# Substitutions in a nanobody modelled against a 14-3-3 domain-containing protein

Target, a 14-3-3 domain-containing protein: MEKTKTELRDNCNDVLSLLEKFFIPNASQEESKVFYLKMKGDYYCYLTEVTAGDDKKGIMDQSQQAYQEAFEISKKEMQPTYPIRLGLALNFSVFY

Starting nanobody: QVQLQESGGGLVQAGGSLRLSCAASGNISSDTAVGWYRQAPGKERELVASIFFPDLPYYADSVKGRFTISRDNAKNTVYLQMNSLKPEDTAVYYCAAGSHEEALLFFYSPEKISYWGQGTQVTVSS

The two are predicted to dock like this:
């Protein structure tokens, strides 16, 4: 395995761990939760770039789940014109 | 443009206390990410404490229970109360601030954080 791919995978996993264990559970405002869930989706996407073969699908599913949760919260709690909500709509469409 | 100015550093005996202040010259919103880093001679700069949006504190394991970060949004000032100081706490302490979008940079790319102070020396004698 190339050193660069290993470094990228380790960085993604560290960020995902922080998002899952610290930022998302402790976000008290829904806007913050949407923002960190979008980041979770993004970093799972980056992880697919450095993951081989059969494991990719599970990682892509995790990314889609994060974006879906962020998008559903954004529809309920944010105005349609908020930039992060528009970005979520675009990112979410990549999976369809 | 925002400028950050640290103050409150100095020489203190082990077991003592200091309170650092970081005053911002420009308006920073209550939802900014703010934090304190420190750098001892010959060591890498490390994150000591931070407040993330909305009011989420973080502390490095080495300072938990001894240091307290707080902010006064009306004064655009961030504080670090440092108690039970040890010689190992000797370092230059830096204030940093950025938008809530920059929160993860505090852990992985601090060089990209928008605003940094000049640093204040804290020296803890044994």
């Amino acid at each position: 395995m190339e050193k660069t791919k290993t470094e990228l995978r380790d960085n993604c996993n560290d960020v995902l761990s922080l998002l899952e264990k610290f930022f998302i559970p402790n976000a008290s405002q829904e806007e913050s939760k949407v923002f960190y869930l979008k980041m979770k989706g993004d970093y799972y996407c980056y992880l697919t770039e450095v993951t081989a073969g059969d494991d990719k699908k599970g990682i892509m599913d995790q990314s889609q789940q994060a974006y879906q949760e962020a998008f559903e919260i954004s529809k309920k709690e944010m105005q349609p014109t908020y930039p992060i909500r528009l970005g979520l709509a675009l990112n979410f469409s990549v999976f369809y | 443009q925002v400028q950050l100015q640290e103050s409150g550093g100095g020489l203190v005996q082990a077991g003592g206390s200091l309170r650092l202040s970081c005053a911002a010259s420009g308006n920073i919103s209550s939802d900014t990410a703010v934090g304190w880093y420190r750098q001892a001679p010959g060591k890498e700069r490390e994150l000591v404490a931070s407040i993330f949006f909305p009011d989420l504190p973080y502390y490095a394991d080495s300072v938990k229970g001894r240091f307290t970060i707080s902010r006064d949004n009306a004064k655009n000032t961030v504080y670090l109360q440092m108690n039970s100081l040890k010689p190992e706490d000797t370092a230059v302490y830096y204030c940093a601030a950025g938008s809530h979008e920059e929160a993860l940079l505090f852990f992985y790319s601090p060089e990209k954080i928008s605003y940094w102070g000049q640093g204040t020396q804290v020296t803890v004698s044994s």

The target site was mostly helical, with a hydrophobic surface formed by Val15, Leu18, Leu19, Phe22, Phe23, Phe35 and Met39 and polar residues around it. The binder approached through two loops, CDR2 (including positions 52–58) and CDR3 (including 100–112), numbered sequentially along the chain. All structures and outcomes were computed, and none came from an assay.

Each mutant carried two binder substitutions and was compared with the current lead, initially the starting nanobody.

## Proline 54 to glycine, tyrosine 108 to valine

This mutant was predicted to bind about as well as the current lead, which was retained. Pro54 had rested on target Gln29, while Tyr108 had covered target Asp14, Val15 and Leu18 and hydrogen-bonded to the Asp14 backbone. Valine cannot make that side-chain bond, but no reliable pose emerged to explain the tie.

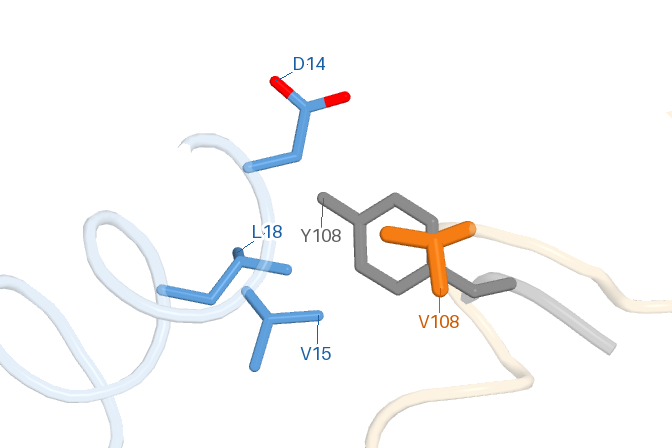
Tyrosine 108 to valine near target Asp14, Val15 and Leu18, with the old side chain gray, the new one orange and target residues blue. These views use one predicted model apiece and draw its polar contacts as dashes; some don't hold up in repeat predictions, and the text doesn't count them.

## Phenylalanine 53 to proline, glutamate 101 to aspartate

The resulting mutant was a looser predicted binder and was dropped. Phe53 had touched target Ser32, and Glu101 target Phe35. The new pose was uncertain, although proline removes a ring's broad surface and could distort CDR2.

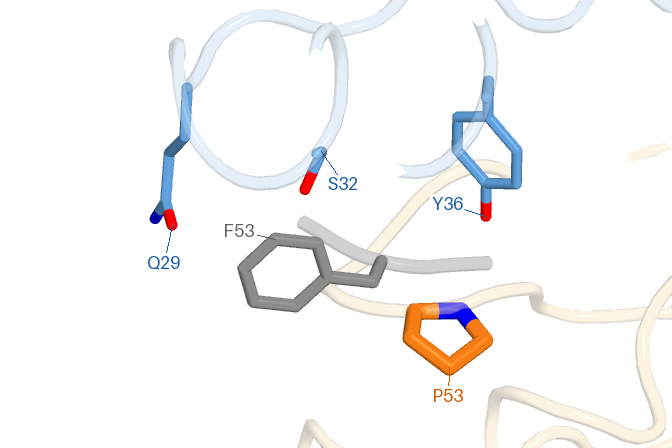
Phenylalanine 53 to proline near target Gln29, Ser32 and Tyr36.

## Proline 54 to glycine, glutamate 101 to aspartate

Together these were predicted to enhance affinity, and the mutant became the current lead. Gly54 only grazed target Ser28, Gln29 and Ser32, and Asp101 loosened the contact with target Phe35. Binder Leu104 exchanged target Phe23 for Tyr43. The smaller residues may have let the loops settle differently, but the contacts did not clearly explain the gain.

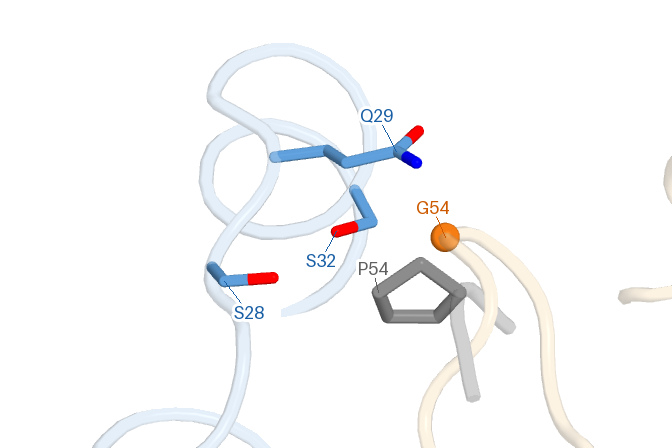
Proline 54 to glycine near target Ser28, Gln29 and Ser32.

## Phenylalanine 52 to tyrosine, phenylalanine 53 to arginine

This pair left a much poorer predicted binder, with no dependable pose, and was discarded. Phe52 had lain against target Phe22 and Phe23. Phe53 now spanned target Glu31, Ser32 and Phe35, its backbone hydrogen-bonded to Tyr36. Added polarity may have suited these partly aromatic surroundings poorly.

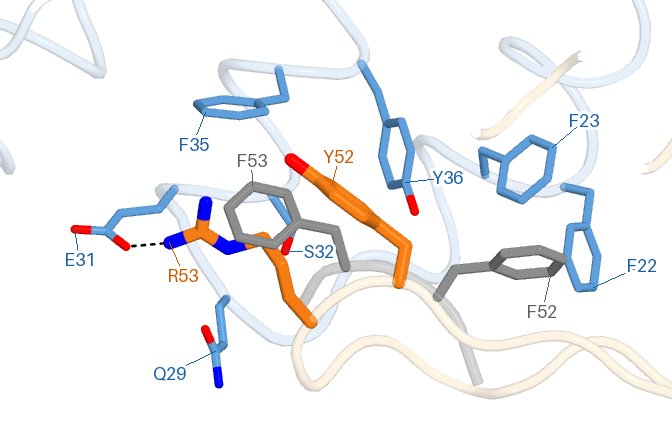
Phenylalanine 52 to tyrosine and phenylalanine 53 to arginine near target Phe22, Phe23, Ser32 and Phe35.

## Proline 57 to threonine, histidine 100 to glycine

The mutant was predicted to bind far more tightly and became the current lead. Thr57, like proline, only brushed target Phe22. Gly100 gave up histidine's packing on target Phe35, which binder Asp31 in CDR1 now contacted. Binder Asp101 gained packing against target Met39 and a hydrogen bond to Tyr43. Removing the ring plausibly allowed a closer approach, although neither substitution was tested alone.

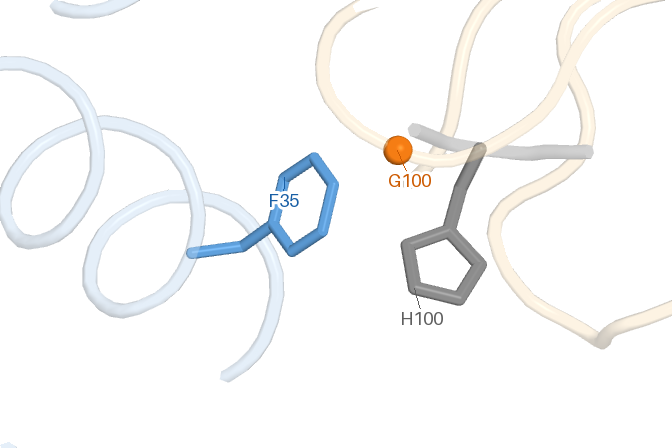
Histidine 100 to glycine near target Phe35.

## Aspartate 101 to serine, phenylalanine 107 to valine

These substitutions sharply reduced predicted affinity and were not kept. No reliable pose was found. Serine might have fallen short of Asp101's partner, target Tyr43, and valine offered less surface than Phe107 had spread over target Leu18, Phe22 and Phe23.

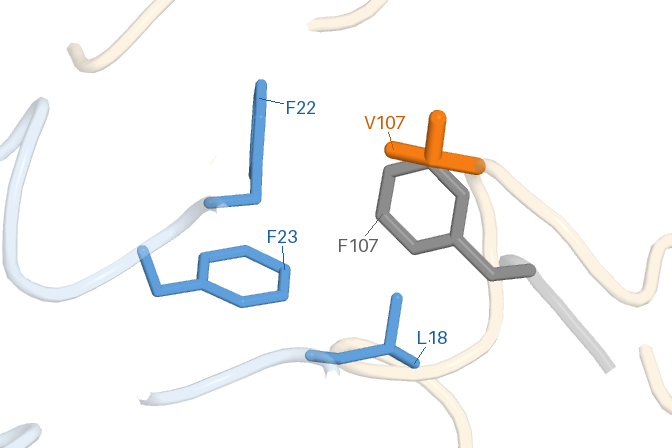
Phenylalanine 107 to valine near target Leu18, Phe22 and Phe23.

## Phenylalanine 52 to tyrosine, lysine 112 to arginine

Against the current lead, this pair gave a poorer predicted binder and was dropped. Tyr52 preserved the contacts with target Phe22 and Phe23. Lys112 had been near the like-charged target Lys3, whereas Arg112 made no consistent contact. Binder Phe53 lost its backbone hydrogen bond to target Tyr36, perhaps because the added hydroxyl shifted CDR2.

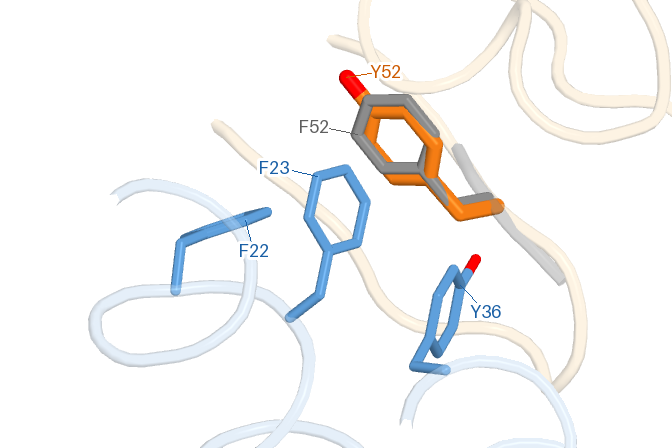
Phenylalanine 52 to tyrosine near target Phe22, Phe23 and Tyr36.

## Glycine 100 to methionine, phenylalanine 107 to tyrosine

The mutant was a far looser predicted binder, could not be placed reliably and was discarded. Methionine may have crowded target Phe35 and Met39, which glycine had only skimmed. Tyr107 could also have pushed a hydroxyl into the hydrophobic patch that phenylalanine had covered.

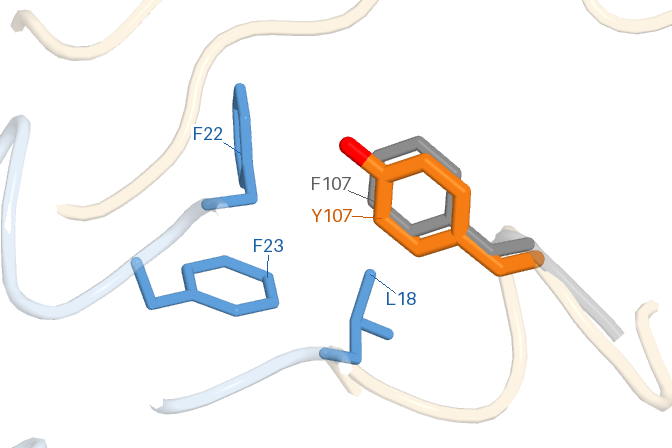
Phenylalanine 107 to tyrosine, laid onto the earlier design's pose, near target Leu18, Phe22 and Phe23.

## Phenylalanine 53 to glutamine, glycine 100 to methionine

This combination was predicted to reduce affinity greatly and was set aside. The pose was unresolved, but both positions had bordered target Phe35. Losing an aromatic partner on one side and adding bulk on the other could each have spoiled that fit.

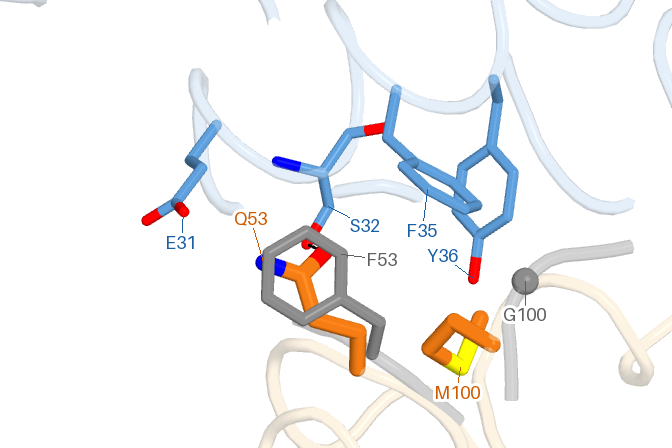
Phenylalanine 53 to glutamine and glycine 100 to methionine near target Glu31, Ser32, Phe35 and Tyr36.

## Phenylalanine 52 to leucine, glycine 54 to phenylalanine

The pair left a much poorer predicted binder with an uncertain pose and was not adopted. Leucine removed the ring facing target Phe22 and Phe23. Gly54 had formed a backbone hydrogen bond to target Gln29, an approach that a bulky side chain might obstruct.

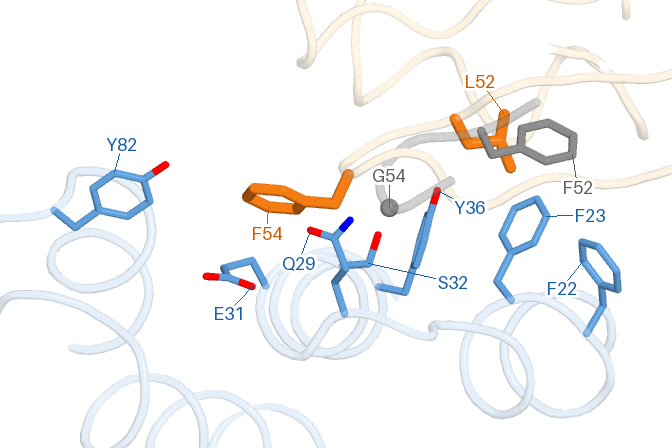
Phenylalanine 52 to leucine and glycine 54 to phenylalanine near target Phe22, Phe23, Gln29 and Ser32.

## Glycine 100 to leucine, tyrosine 108 to arginine

This mutant was predicted to bind far more loosely and was dropped. Leu100 packed against target Phe35. Arg108 traded tyrosine's contact with target Val15 for packing on Asp14 and Leu18, a salt bridge with Asp14 and a hydrogen bond to Asn11. However, binder Asp31 lost target Phe35, and Asp101 lost Met39 and Tyr43. Bulk at position 100 probably displaced contacts worth more than those added.

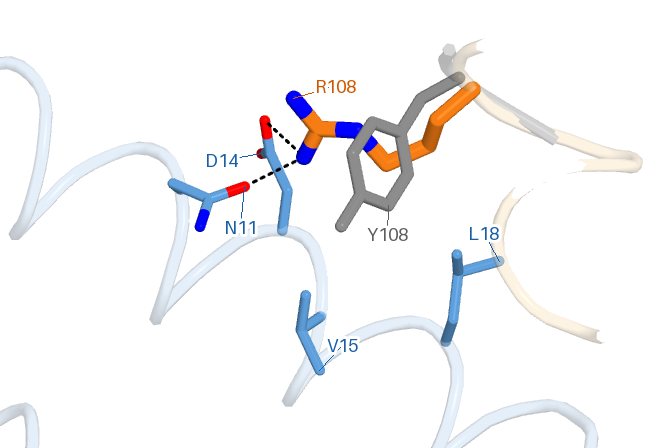
Tyrosine 108 to arginine near target Asn11, Asp14, Val15 and Leu18.

## Valine 34 to methionine, phenylalanine 53 to proline

Predicted affinity fell steeply, and the current lead stood. Val34, in CDR1, had made no lasting target contact, so any effect there was probably indirect. Proline again removed the ring beside target Ser32 and Phe35, and again no trustworthy pose emerged.

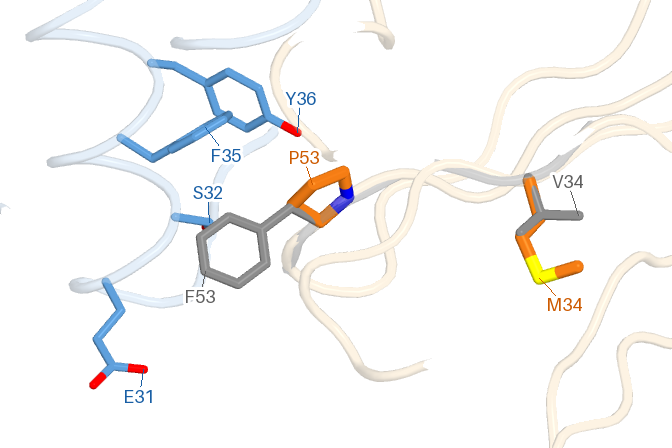
Valine 34 to methionine and phenylalanine 53 to proline, with target Glu31, Ser32, Phe35 and Tyr36.

## Leucine 104 to histidine, phenylalanine 107 to isoleucine

Predicted binding was roughly unchanged, and the current lead was kept. Leu104 had contacted target Val15, Leu19, Phe23, Met39 and Tyr43, but histidine retained only Val15. Ile107 kept target Leu18 without Phe22 or Phe23, and binder Asp101 lost Met39 and Tyr43. These losses left the tie unexplained.

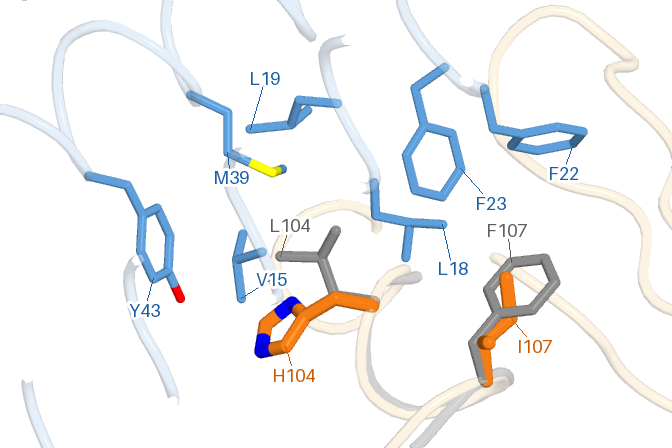
Leucine 104 to histidine and phenylalanine 107 to isoleucine near target Val15, Leu18, Phe23 and Met39.

## Glycine 54 to serine, tyrosine 108 to asparagine

The result was a much looser predicted binder, which was discarded. Ser54 touched target Ser32 instead of hydrogen-bonding to Gln29, and binder Phe53 lost its bond to target Tyr36. Asn108 only grazed target Val15, where tyrosine had packed. Even a small side chain at position 54 may have unsettled CDR2.

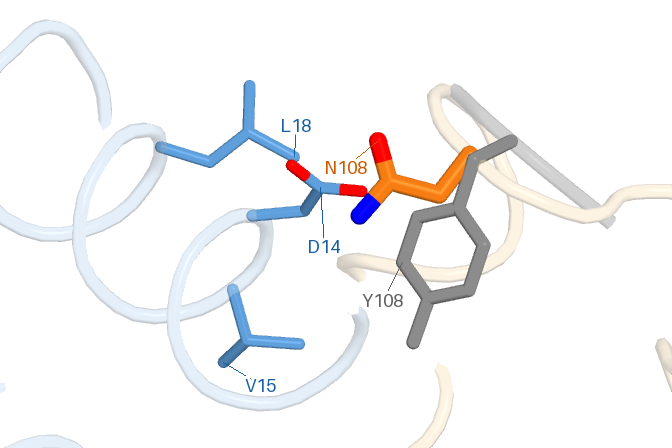
Tyrosine 108 to asparagine near target Asp14, Val15 and Leu18.

## Threonine 57 to alanine, leucine 104 to glutamate

These substitutions were predicted to reduce affinity and were not carried forward. Ala57 remained marginal to target Phe22. Glu104 retained only target Val15, and binder Asp31 and Asp101 lost their contacts. Histidine had shed similar packing without a clear penalty, so the negative charge near a hydrophobic surface may have mattered.

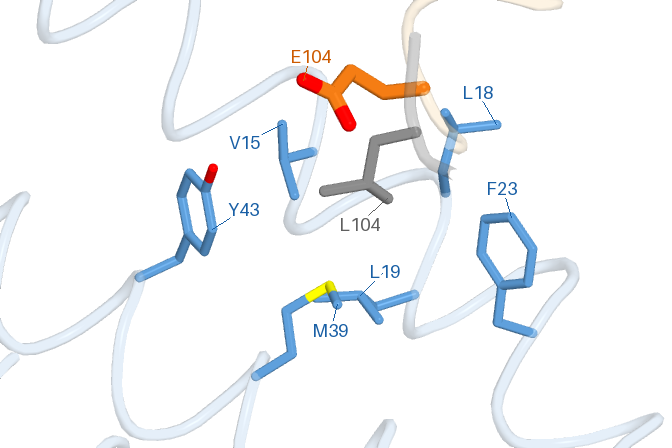
Leucine 104 to glutamate near target Val15, Leu19, Phe23 and Met39.

## Phenylalanine 52 to leucine, leucine 56 to valine

This pair gave a far poorer predicted binder, lacking a reliable pose, and was dropped. Leu56 had reached target Phe23, Asn26, Ala27 and Tyr36. Shrinking both it and Phe52 probably left target Phe23 poorly covered.

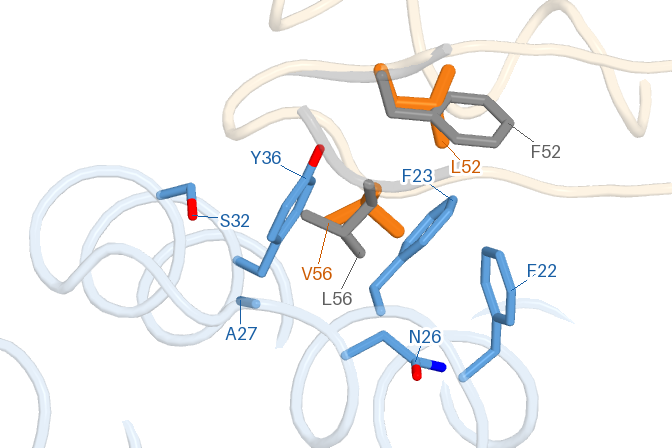
Phenylalanine 52 to leucine and leucine 56 to valine near target Phe22, Phe23, Asn26 and Tyr36.

## Phenylalanine 53 to tyrosine, glycine 54 to threonine

The mutant was expected to bind much more loosely and was set aside. Its pose was uncertain. Tyrosine kept the ring but added a hydroxyl, while branched threonine may have hindered the backbone's approach to target Gln29.

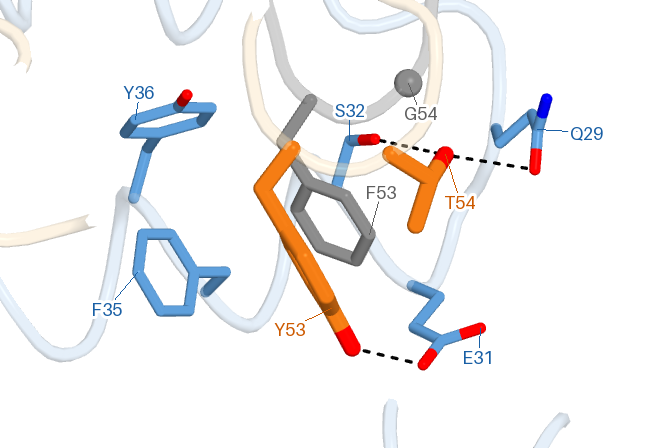
Phenylalanine 53 to tyrosine and glycine 54 to threonine near target Gln29, Ser32 and Phe35.

## Phenylalanine 52 to leucine, aspartate 55 to tyrosine

Predicted affinity dropped sharply, and the current lead remained. Asp55 had only brushed target Gln29, and tyrosine could not be placed with confidence. All mutants containing Leu52 had fared badly, suggesting that the lost aromatic ring contributed.

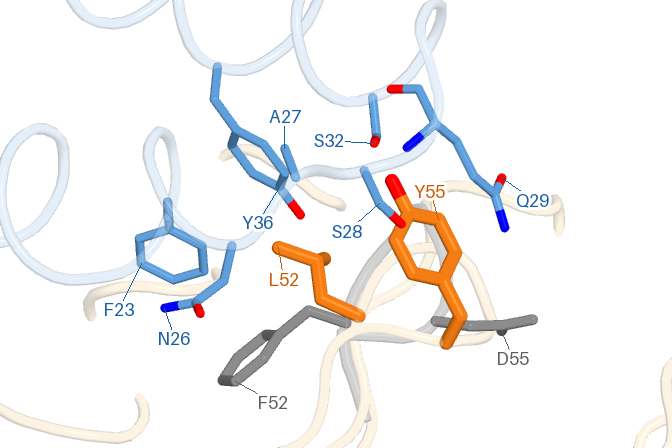
Phenylalanine 52 to leucine and aspartate 55 to tyrosine, laid onto the earlier design's pose, near target Phe23, Asn26 and Gln29.

## Glutamate 102 to arginine, serine 109 to lysine

This pair gave a better predicted binder, which became the current lead. Position 102 made no steady contact before or after. Lys109 hydrogen-bonded to target Asn11, which serine had not engaged. Binder Tyr108 gained packing on Asn11, and Asp101 packed on target Tyr43 as Leu104 withdrew from it. Lysine's reach plausibly secured this edge, although the added positive charge may also have contributed.

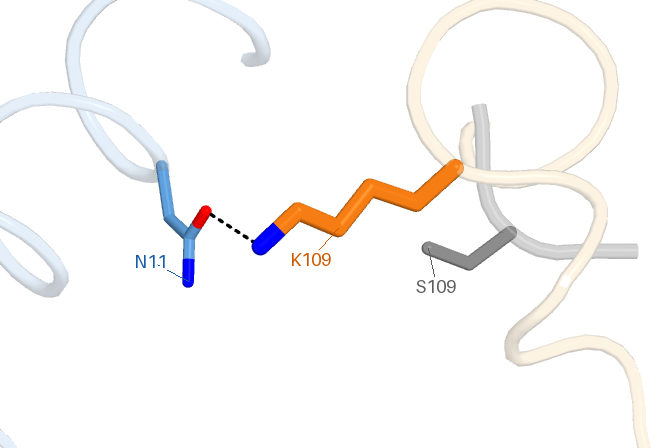
Serine 109 to lysine near target Asn11.

## The final design and the target's preferences

The best design overall: QVQLQESGGGLVQAGGSLRLSCAASGNISSDTAVGWYRQAPGKERELVASIFFGDLTYYADSVKGRFTISRDNAKNTVYLQMNSLKPEDTAVYYCAAGSGDRALLFFYKPEKISYWGQGTQVTVSS

It carried Gly54, Thr57, Gly100, Asp101, Arg102 and Lys109, had a confidently modelled interface, and was predicted to bind far better than the starting nanobody.

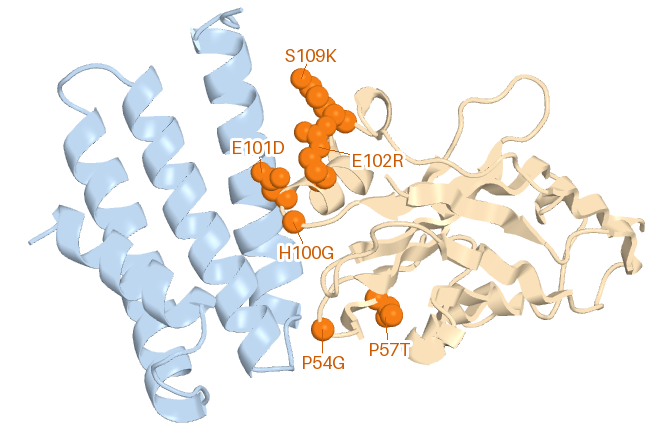
The final complex, with the target pale blue, the binder pale orange and side chains differing from the start as orange spheres.

Because substitutions came in pairs, individual preferences were inferred. The predictions favored phenylalanine at binder position 52 against target Phe22 and Phe23, supported by Leu56 and Tyr58, and at 53 against target Ser32 and Phe35. Leu104, Phe107 and Tyr108 covered the hydrophobic surface around target Val15 and Leu18, although the His104/Ile107 and Gly54/Val108 mutants suggested some tolerance there.

The predictions also favored glycine at binder positions 54 and 100, apparently for close approach, aspartate at 101 to hydrogen-bond with target Tyr43, and lysine at 109 to reach target Asn11. They disfavored adding side chains to either glycine, replacing Phe52 or Phe53 even with tyrosine, and placing a negative charge at 104.